# Reading a nanobody interface on a NUDIX hydrolase

The starting design is a 122-residue nanobody that sits against a helix and the neighboring strands and loops of a Micromonosporaceae NUDIX hydrolase, possibly one domain of a larger protein. Every structure and binding effect here is computed, not measured.

Target: MQDPERPIITTATRQVYASRWWQVEEHDVVHADGTPGMFNVLHCGDGVTILAVTSDGDLCLIREYKYAIGRHILQLPSGGVDDGEQPLQAAMRELLEETGLAAATWTSAGIVHPYPTNVAATVHLFIAHDARPVQDPEPGIDLLRVDRDTALDLITKHEVTHAASLACLLTYLLRERVHPPAGGG

Starting nanobody: QVQLVESGGGLVQPGGSLRLSCAASGFSISTAFMGWYRQAPGKQRELVARFISPGRTYYADSVKGRFTISGDNAKNTVYLQMNSLKPEDTAVYYCNAIALDPDEELVVRDYWGQGTQVTVSS

The predicted pose of the binder on its target:
Amino acid sequence: MQDPERPIITTATRQVYASRWWQVEEHDVVHADGTPGMFNVLHCGDGVTILAVTSDGDLCLIREYKYAIGRHILQLPSGGVDDGEQPLQAAMRELLEETGLAAATWTSAGIVHPYPTNVAATVHLFIAHDARPVQDPEPGIDLLRVDRDTALDLITKHEVTHAASLACLLTYLLRERVHPPAGGG
Amino acid sequence: QVQLVESGGGLVQPGGSLRLSCAASGFSISTAFMGWYRQAPGKQRELVARFISPGRTYYADSVKGRFTISGDNAKNTVYLQMNSLKPEDTAVYYCNAIALDPDEELVVRDYWGQGTQVTVSS
């Protein structure tokens, strides 16, 4: 009897790769129509991505080298959630370490699943309001402050290719279009 | 009732050592970023060291190699071991915590101790 809440049934699981950062499992499955199948499932833990907004309304981006794609890309501060951390704690830590910024007020910008076909991970999106410098940023990361219009230009020209960063930026910018700041002066 | 209580300040000769302590109550230091700032007369308060988690620490350039920040979760206390002290280290040292508000979601607060005087002179 097939459960519509579970359309693909796992029949066996085996670990085929592990490192300190991730694990790969093979899952033998049966689809709802009885057809046998297999999935490779990567476990790498959850992540965070943070849009820090200064009191002047500037948005804080970074430029970081991505070894797997062989180039520097423009993105938001991001990183993994460590064992025993809550997502907000990880967001505070990654923002502080990468940019030297702290903020008193935070809002959630939701979640994304970066590659849900094969990656069992959630990236939690945060907005850090009235962000201010409290220590030196991480060496080797370029911190960029851009205004709202520049951020929109970067997005529409496809200069932001980090998926969680794009999602977080668009969520923030779309919320402002629906609920513009009072006193638009 | 968050409280940070510093101790261990005092008068020491150049080249000497002191260990400052900051006992925290009202939150666990394991969930906060603990730091030490200092303020010399006529100067702005400056960050000296920050303990984020084991293996994740920050030091100002002026104290690297001489000062060590550490935490003891069982005593809910953070320490600053200050070695090879110089007259320019003379200041009031303040414990700081960046911590989640226990009562308000998505709010992060700075907490400060009262300060402890460190004087380095012959």
């Amino acid at each position: 009897m097939q459960d519509p809440e579970r359309p693909i049934i796992t029949t066996a699981t085996r670990q085929v790769y592990a490192s300190r950062w991730w694990q790969v499992e093979e899952h033998d499955v049966v689809h709802a129509d009885g057809t046998p199948g297999m999935f490779n499932v990567l476990h790498c833990g959850d992540g965070v991505t943070i849009l820090a907004v200064t009191s002047d309304g500037d948005l804080c981006l970074i430029r970081e080298y991505k070894y797997a794609i062989g180039r520097h890309i423009l993105q938001l501060p991001s990183g993994g959630v460590d064992d025993g951390e809550q997502p907000l704690q990880a967001a505070m830590r990654e923002l502080l370490e990468e940019t030297g910024l702290a903020a008193a007020t935070w809002t959630s910008a939701g979640i994304v699943h970066p590659y849900p076909t094969n990656v069992a991970a959630t990236v939690h999106l945060f907005i850090a309001h009235d962000a201010r410098p409290v220590q030196d940023p991480e060496p080797g990361i370029d911190l960029l402050r851009v205004d709202r219009d520049t951020a929109l230009d970067l997005i529409t020209k496809h200069e932001v290719t980090h998926a969680a960063s794009l999602a977080c930026l668009l969520t923030y910018l779309l919320r402002e279009r629906v609920h513009p700041p009072a006193g638009g002066g | 009732q968050v409280q940070l209580v510093e101790s261990g300040g005092g008068l020491v000769q150049p080249g000497g050592s002191l260990r400052l302590s900051c006992a925290a109550s009202g939150f666990s230091i394991s969930t906060a970023f603990m730091g030490w700032y200092r303020q010399a007369p006529g100067k702005q308060r400056e960050l000296v060291a920050r303990f984020i988690s084991p293996g994740r620490t920050y030091y100002a350039d002026s104290v690297k190699g001489r000062f060590t920040i550490s935490g003891d979760n069982a005593k809910n206390t953070v320490y600053l071991q200050m070695n090879s002290l110089k007259p320019e280290d003379t200041a009031v040292y303040y414990c700081n915590a960046i911590a989640l508000d226990p009562d308000e979601e998505l709010v992060v607060r700075d907490y400060w101790g009262q300060g402890t005087q460190v004087t380095v002179s012959s």

CDR1 and CDR2 cover the target helix around Met92, Arg93 and Leu96, and CDR2 also reaches the target loop from Val134 to Asp136. CDR3 pairs with a target strand at Ala104 and Trp106. Numbering is sequential along each chain, not an antibody scheme. Mutated residues always belong to the nanobody, and each candidate is made from the running best and compared with it.

## p.Leu106Val + p.Asp110Asn

Q: In CDR3, Leu106 rests on target Leu88, Trp106 and Thr107 and hydrogen-bonds with Trp106, backbone to backbone. Asp110 forms a salt bridge with target Arg132. What do a shorter branch and a neutral amide do?

A: The modelled interface deteriorates sharply, and no reliable pose emerges. Asparagine cannot form the salt bridge, though valine may share the blame.

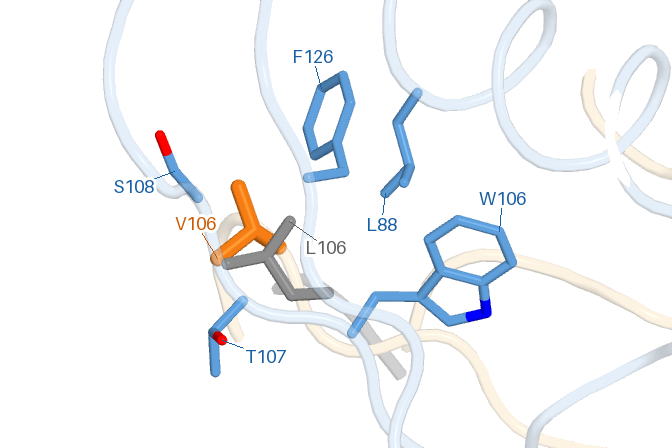
p.Leu106Val near target Leu88, Trp106 and Thr107, with the old side chain gray, the new one orange and target residues blue. These views use one predicted model apiece and draw its polar contacts as dashes; the description keeps to bonds found in a majority of the models.

## p.Arg50Phe + p.Tyr58Arg

Q: In CDR2, Arg50 hydrogen-bonds to target Gln135 and the Val134 backbone. Tyr58 lies against target Gln135 and Asp136, hydrogen-bonding to the latter. Can ring and charge trade places?

A: The calculation strongly disfavors the exchange and leaves the placement uncertain. Phenylalanine's ring cannot supply arginine's hydrogen bonds, which may contribute.

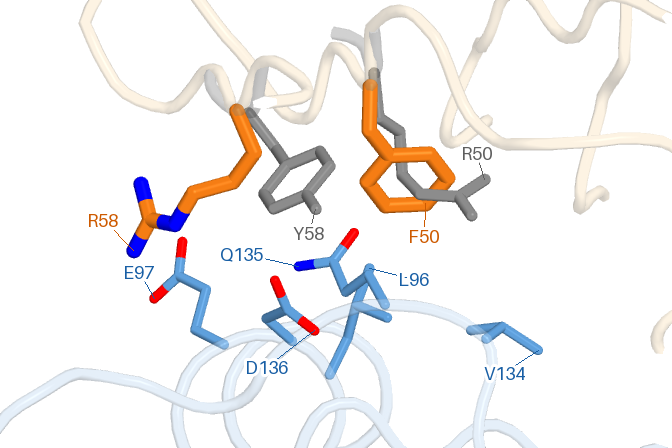
p.Arg50Phe + p.Tyr58Arg overlaid on the earlier pose, by target Val134, Gln135 and Asp136.

## p.Thr31Asn + p.Phe33Gly

Q: In CDR1, Thr31 grazes target Gln89, while Phe33 covers target Met92, Arg93 and Leu96. What follows from adding an amide and removing the ring?

A: Computed binding drops steeply, with no dependable pose. Glycine would leave the helix's hydrophobic patch uncovered, a plausible cause.

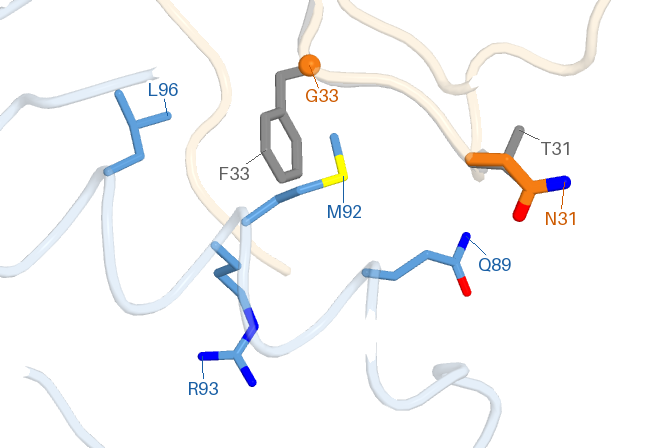
p.Thr31Asn + p.Phe33Gly on the earlier pose, facing target Gln89, Met92, Arg93 and Leu96.

## p.Ile52Val + p.Val107Tyr

Q: CDR2's Ile52 leans on target Arg93 and Leu96, and CDR3's Val107 only brushes target Ala104. What if one shrinks and the other grows?

A: The candidate underperforms in silico. Tyr107 settles against target Ala104, but Val52 no longer reaches target Leu96, and the binder's Leu106 loses target Leu88. The lost packing may outweigh the gain.

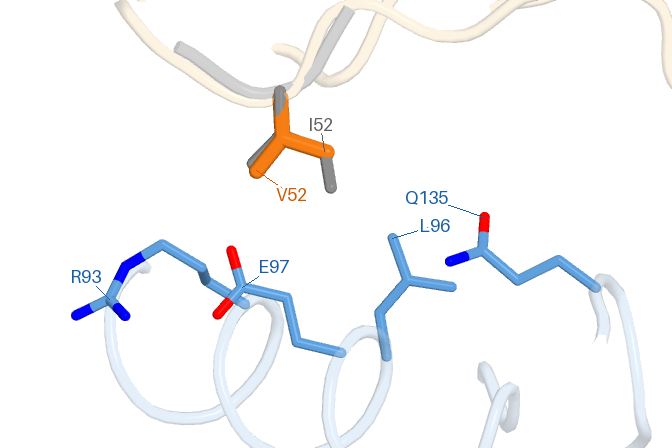
p.Ile52Val beside target Arg93 and Leu96.

## p.Thr31Asp + p.Phe33Glu

Q: Thr31 skims target Gln89, and Phe33 lies across target Met92, Arg93 and Leu96. Do acids suit this helix?

A: This candidate is predicted to bind much more weakly, and its position is unresolved. Although target Arg93 is positive, a carboxylate probably sits poorly against methionine and leucine.

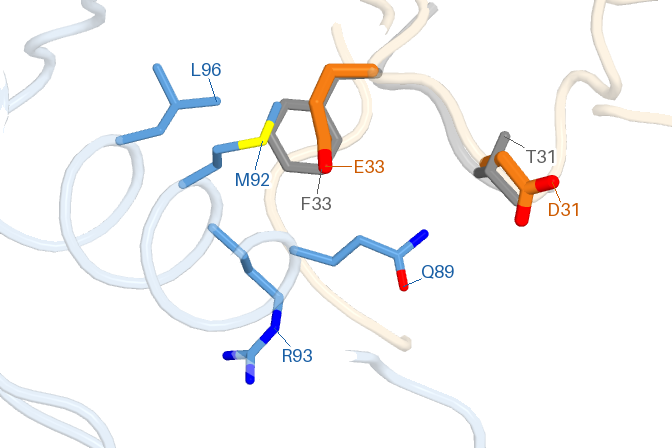
p.Thr31Asp + p.Phe33Glu superposed on the earlier pose, near target Gln89, Met92, Arg93 and Leu96.

## p.Arg50Lys + p.Tyr58Ile

Q: Arg50 and Tyr58 hydrogen-bond along the target loop from Val134 to Asp136. Is it enough to keep a positive charge and some bulk?

A: The candidate falls far behind in silico and finds no convincing pose. Lysine lacks arginine's broad hydrogen-bonding head and isoleucine has no hydroxyl, so either could matter.

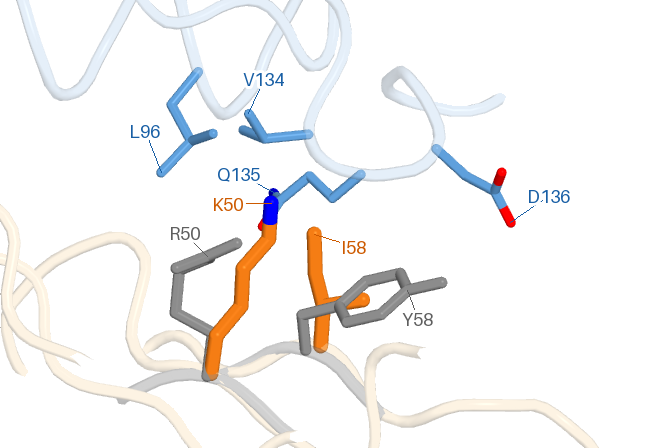
p.Arg50Lys + p.Tyr58Ile placed on the earlier pose, along target Val134, Gln135 and Asp136.

## p.Phe33Met + p.Leu106Val

Q: Phe33 covers the target helix at Met92, and Leu106 touches target Leu88, Trp106 and Thr107. Will other hydrophobic residues serve?

A: The calculation heavily disfavors the pair, giving no trustworthy placement. Hydrophobicity alone seems insufficient at one or both sites.

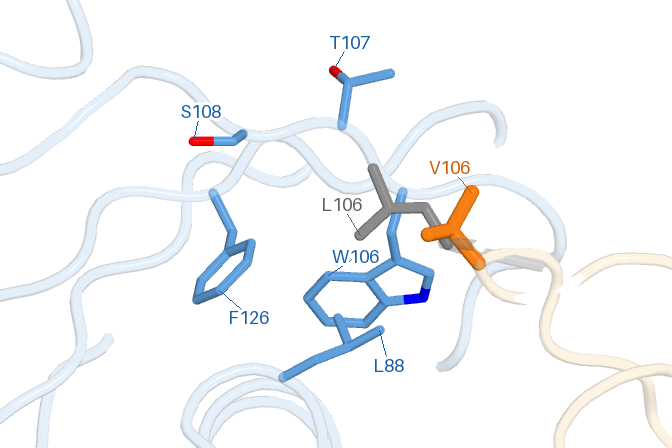
p.Leu106Val with target Leu88, Trp106 and Thr107.

## p.Leu106Phe + p.Val108Ile

Q: Leu106 and Val108 bond to the target backbone at Trp106 and Ala104, and their side chains meet target Leu88 and Met92, respectively. What does extra bulk do?

A: Computed binding goes down markedly, and the pose becomes uncertain. Larger side chains may hold the paired strands apart.

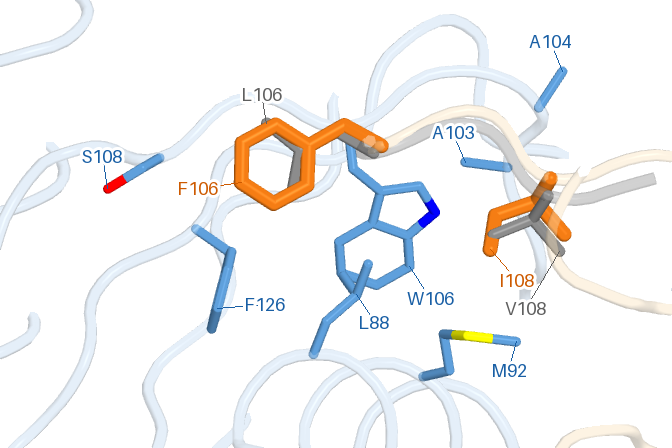
p.Leu106Phe + p.Val108Ile among target Leu88, Met92, Ala104 and Trp106.

## p.Leu106Trp + p.Asp110Tyr

Q: Leu106 lies by target Leu88 and Trp106, and Asp110 pairs with target Arg132. How do large aromatics fare?

A: The modelled interface deteriorates badly, with no credible pose. Crowding at the strand and removal of the charge are both possible reasons.

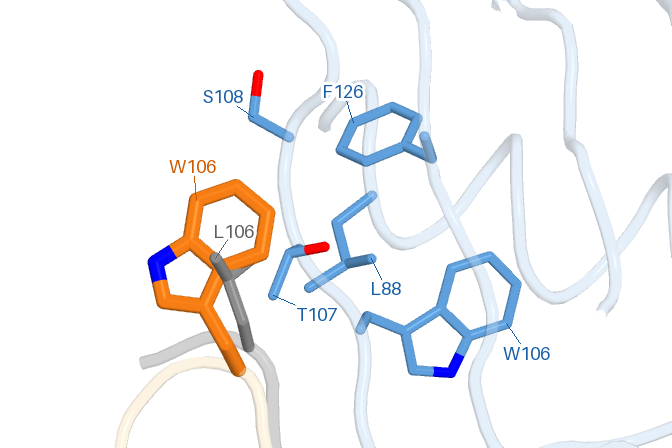
p.Leu106Trp next to target Leu88, Trp106 and Thr107.

## p.Ser28Thr + p.Ile52Leu

Q: CDR1's Ser28 has no lasting target contact, while Ile52 touches target Arg93 and Leu96. Does adding a methyl to one and shifting a branch in the other matter?

A: Predicted binding weakens, and the placement is unreliable. Leucine may fit the helix less well, but its effect is not isolated.

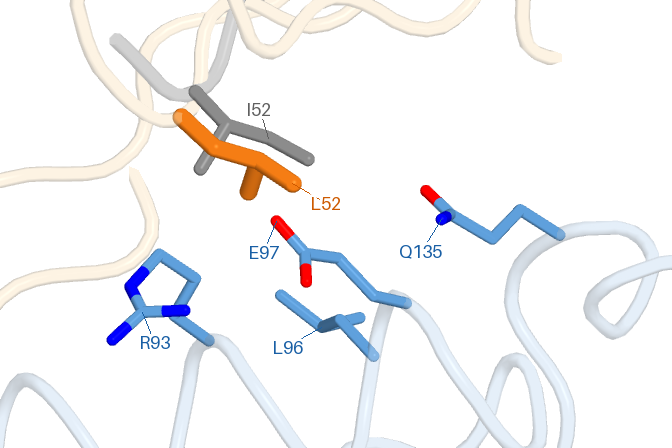
p.Ile52Leu near target Arg93, Leu96 and Glu97.

## p.Ser28Thr + p.Leu106Gly

Q: Ser28 makes no steady contact, and Leu106 rests on target Leu88, Trp106 and Thr107. What happens when the first gains a methyl and the second loses its side chain?

A: The modelled interface improves, and this becomes the running best. Gly106 gives up the packing but keeps the backbone bond to target Trp106. Thr28 still has no steady partner, and the binder's Ile52 now touches target Glu97. Strand pairing may matter more than filling this space, although neither mutation can be credited alone.

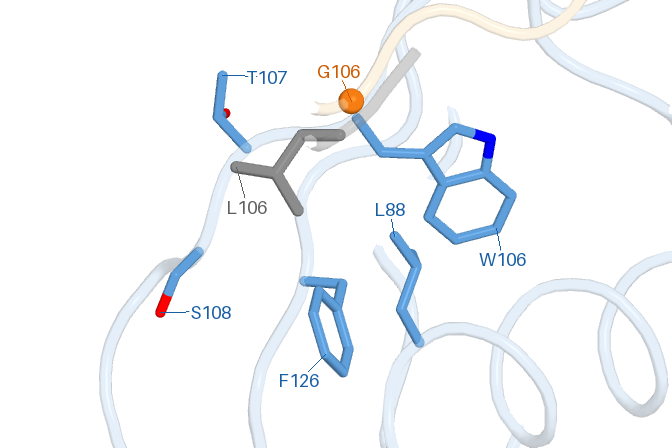
p.Leu106Gly opposite target Leu88, Trp106 and Thr107.

## p.Thr31Ser + p.Val107Trp

Q: Thr31 lightly touches target Gln89, as Val107 does target Ala104 and Thr105. How sensitive are these marginal positions?

A: The candidate underperforms by a wide margin in silico, without a settled pose. Such faint original contacts do not explain the drop.

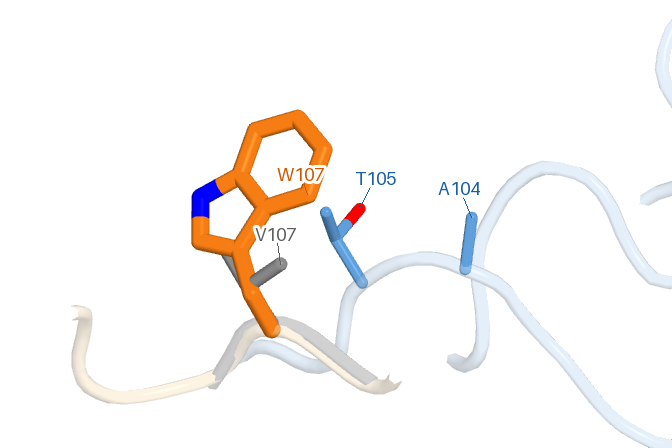
p.Val107Trp beside target Ala104 and Thr105.

## p.Phe33Leu + p.Tyr58Gln

Q: Phe33 covers target Met92, Arg93 and Leu96, and Tyr58 meets target Gln135 and Asp136. Can non-aromatic residues stand in?

A: Much weaker binding is predicted, and no firm pose appears. Leucine stays hydrophobic and glutamine can hydrogen-bond, so the missing flat rings may be the issue.

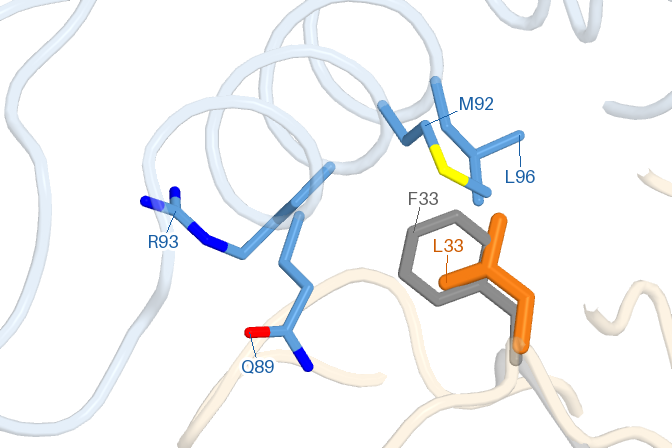
p.Phe33Leu overlaid on the earlier pose, against target Met92, Arg93 and Leu96.

## p.Arg50Asp + p.Asp110Ser

Q: Arg50 bonds to target Val134 and Gln135, and Asp110 to target Arg132. What if one charge is reversed and the other removed?

A: Computed binding plunges, leaving the pose undetermined. Aspartate cannot donate hydrogen bonds as arginine does, and serine cannot make a salt bridge.

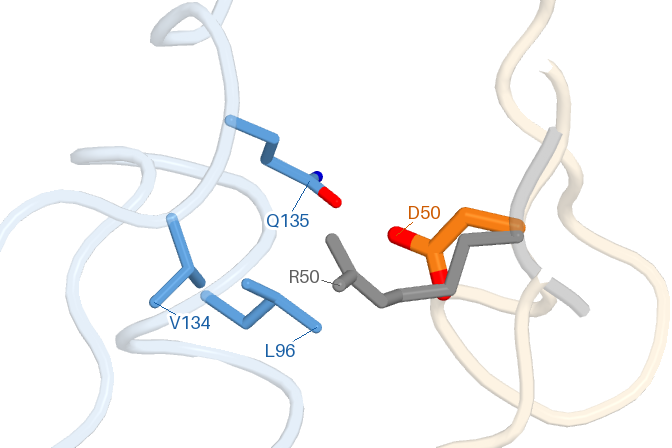
p.Arg50Asp set on the earlier pose, near target Leu96, Val134 and Gln135.

## p.Thr31Asn + p.Ala32Gly

Q: Thr31 grazes target Gln89, and neighboring Ala32 has no steady contact. What do an amide and a more flexible backbone bring?

A: The calculation favors this candidate, which takes over as the running best. Asn31 hydrogen-bonds to target Gln89, Gly32 has no steady partner, and the binder's Arg56 stops packing against target Glu97. The new bond may help, and glycine may let the loop adjust. The earlier Asn31 candidate lacked Phe33, which could account for its different result.

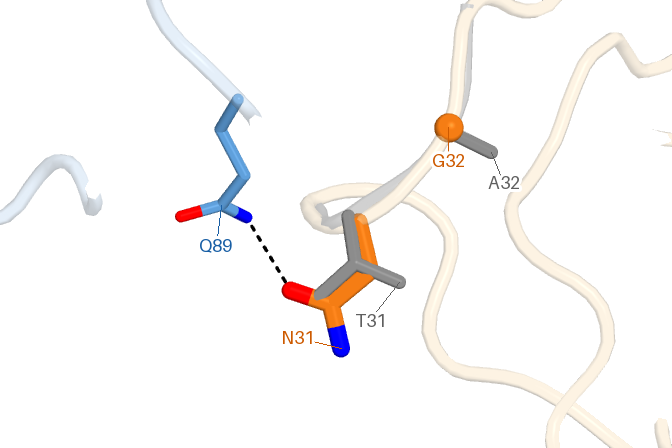
p.Thr31Asn + p.Ala32Gly near target Gln89.

## p.Tyr58His + p.Val108Gly

Q: Tyr58 engages target Gln135 and Asp136, while Val108 touches target Met92 and bonds to the Ala104 backbone. How do smaller residues fare?

A: The modelled interface deteriorates greatly. His58 only grazes target Gln135, and Gly108 keeps its backbone bond but loses target Met92. The binder's Asn31 trades its bond to target Gln89 for one involving backbone, and Phe33 now touches Gln89 too. Framework Tyr37 replaces Arg50 in bonding to target Val134. These shifts suggest a binder resettling after losing support.

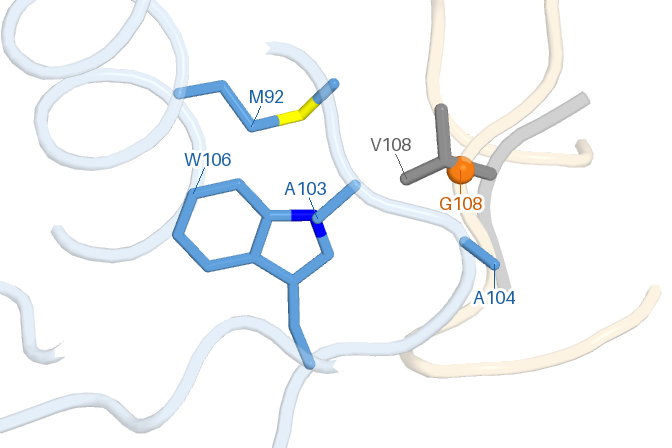
p.Val108Gly by target Met92 and Ala104.

## p.Phe33Met + p.Ile52Glu

Q: Phe33 and Ile52 both lie on target Arg93 and Leu96. What do a flexible chain and an acid offer?

A: The pair is strongly disfavored by the calculation, with no reliable placement. Glutamate would put charge near target Leu96 and the like-charged Glu97, and methionine may cover the helix less well.

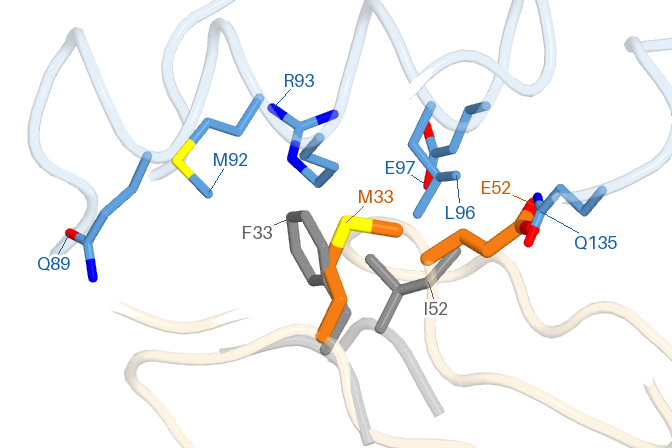
p.Phe33Met + p.Ile52Glu on the earlier pose, facing target Met92, Arg93, Leu96 and Glu97.

## p.Ile52Leu + p.Leu100Ile

Q: Ile52 contacts target Arg93 and Leu96, and CDR3's Leu100 contacts target Leu88 and Met92. What does exchanging these isomers do?

A: Computed binding goes down, so the running best stands. Leu52 touches target Arg93 and Glu97 but misses Leu96, while Ile100 adds target Gln89. The binder's Asn31 and Arg50 lose their bonds to target Gln89 and Val134. Its Tyr58 gains a bond to the target Asp136 backbone, but its Asp61 nears that residue's like charge. Branch position seems to affect how the whole binder sits.

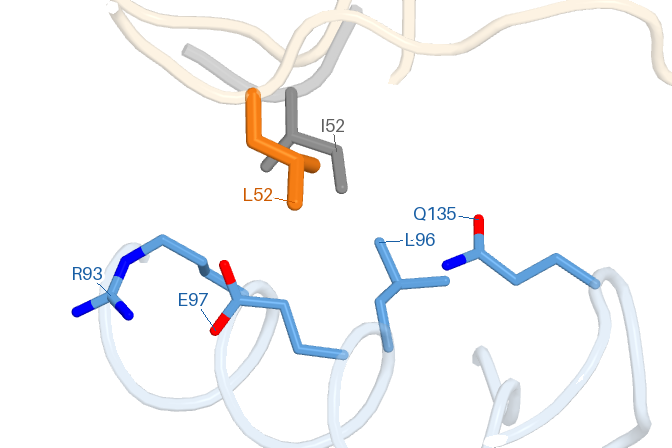
p.Ile52Leu alongside target Arg93, Leu96 and Glu97.

## The resulting design

The overall best carries p.Ser28Thr + p.Thr31Asn + p.Ala32Gly + p.Leu106Gly. It far outperforms the start in silico, though its predicted interface is only moderately confident.

Final nanobody: QVQLVESGGGLVQPGGSLRLSCAASGFTISNGFMGWYRQAPGKQRELVARFISPGRTYYADSVKGRFTISGDNAKNTVYLQMNSLKPEDTAVYYCNAIALDPDEEGVVRDYWGQGTQVTVSS

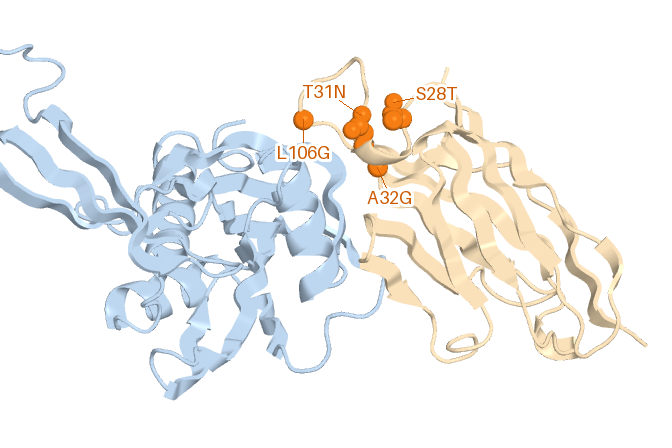
The final complex, with the target pale blue, the binder pale orange and side chains that differ from the start as orange spheres.

## What this target wants

Mutations came in pairs, so preferences at single positions are inferences.

On the target helix, the predictions favor shaped hydrophobic cover: aromatic Phe33 and branched Ile52 over target Arg93 and Leu96, with Phe33, Leu100 and Val108 against target Met92. Along the strand, they favor backbone pairing through Gly106 and Val108, with Ile98 nearby on target Ala102 and Val134.

Around this core, the favored design has polar partners. Asn31 bonds to target Gln89, while Arg50 and Tyr58 hold the target loop from Val134 to Asp136, helped by framework Leu47 packing on Gln135. Arg56 forms salt bridges with target Asp82 and Glu97 despite the nearby Arg93, and Asp110 pairs with target Arg132.

The predictions argue against acids over the hydrophobic patch, large rings at binder positions 106 and 107, stripping the side chain from 108, and replacing Phe33, Arg50, Ile52, Tyr58 or Asp110, even with similar residues.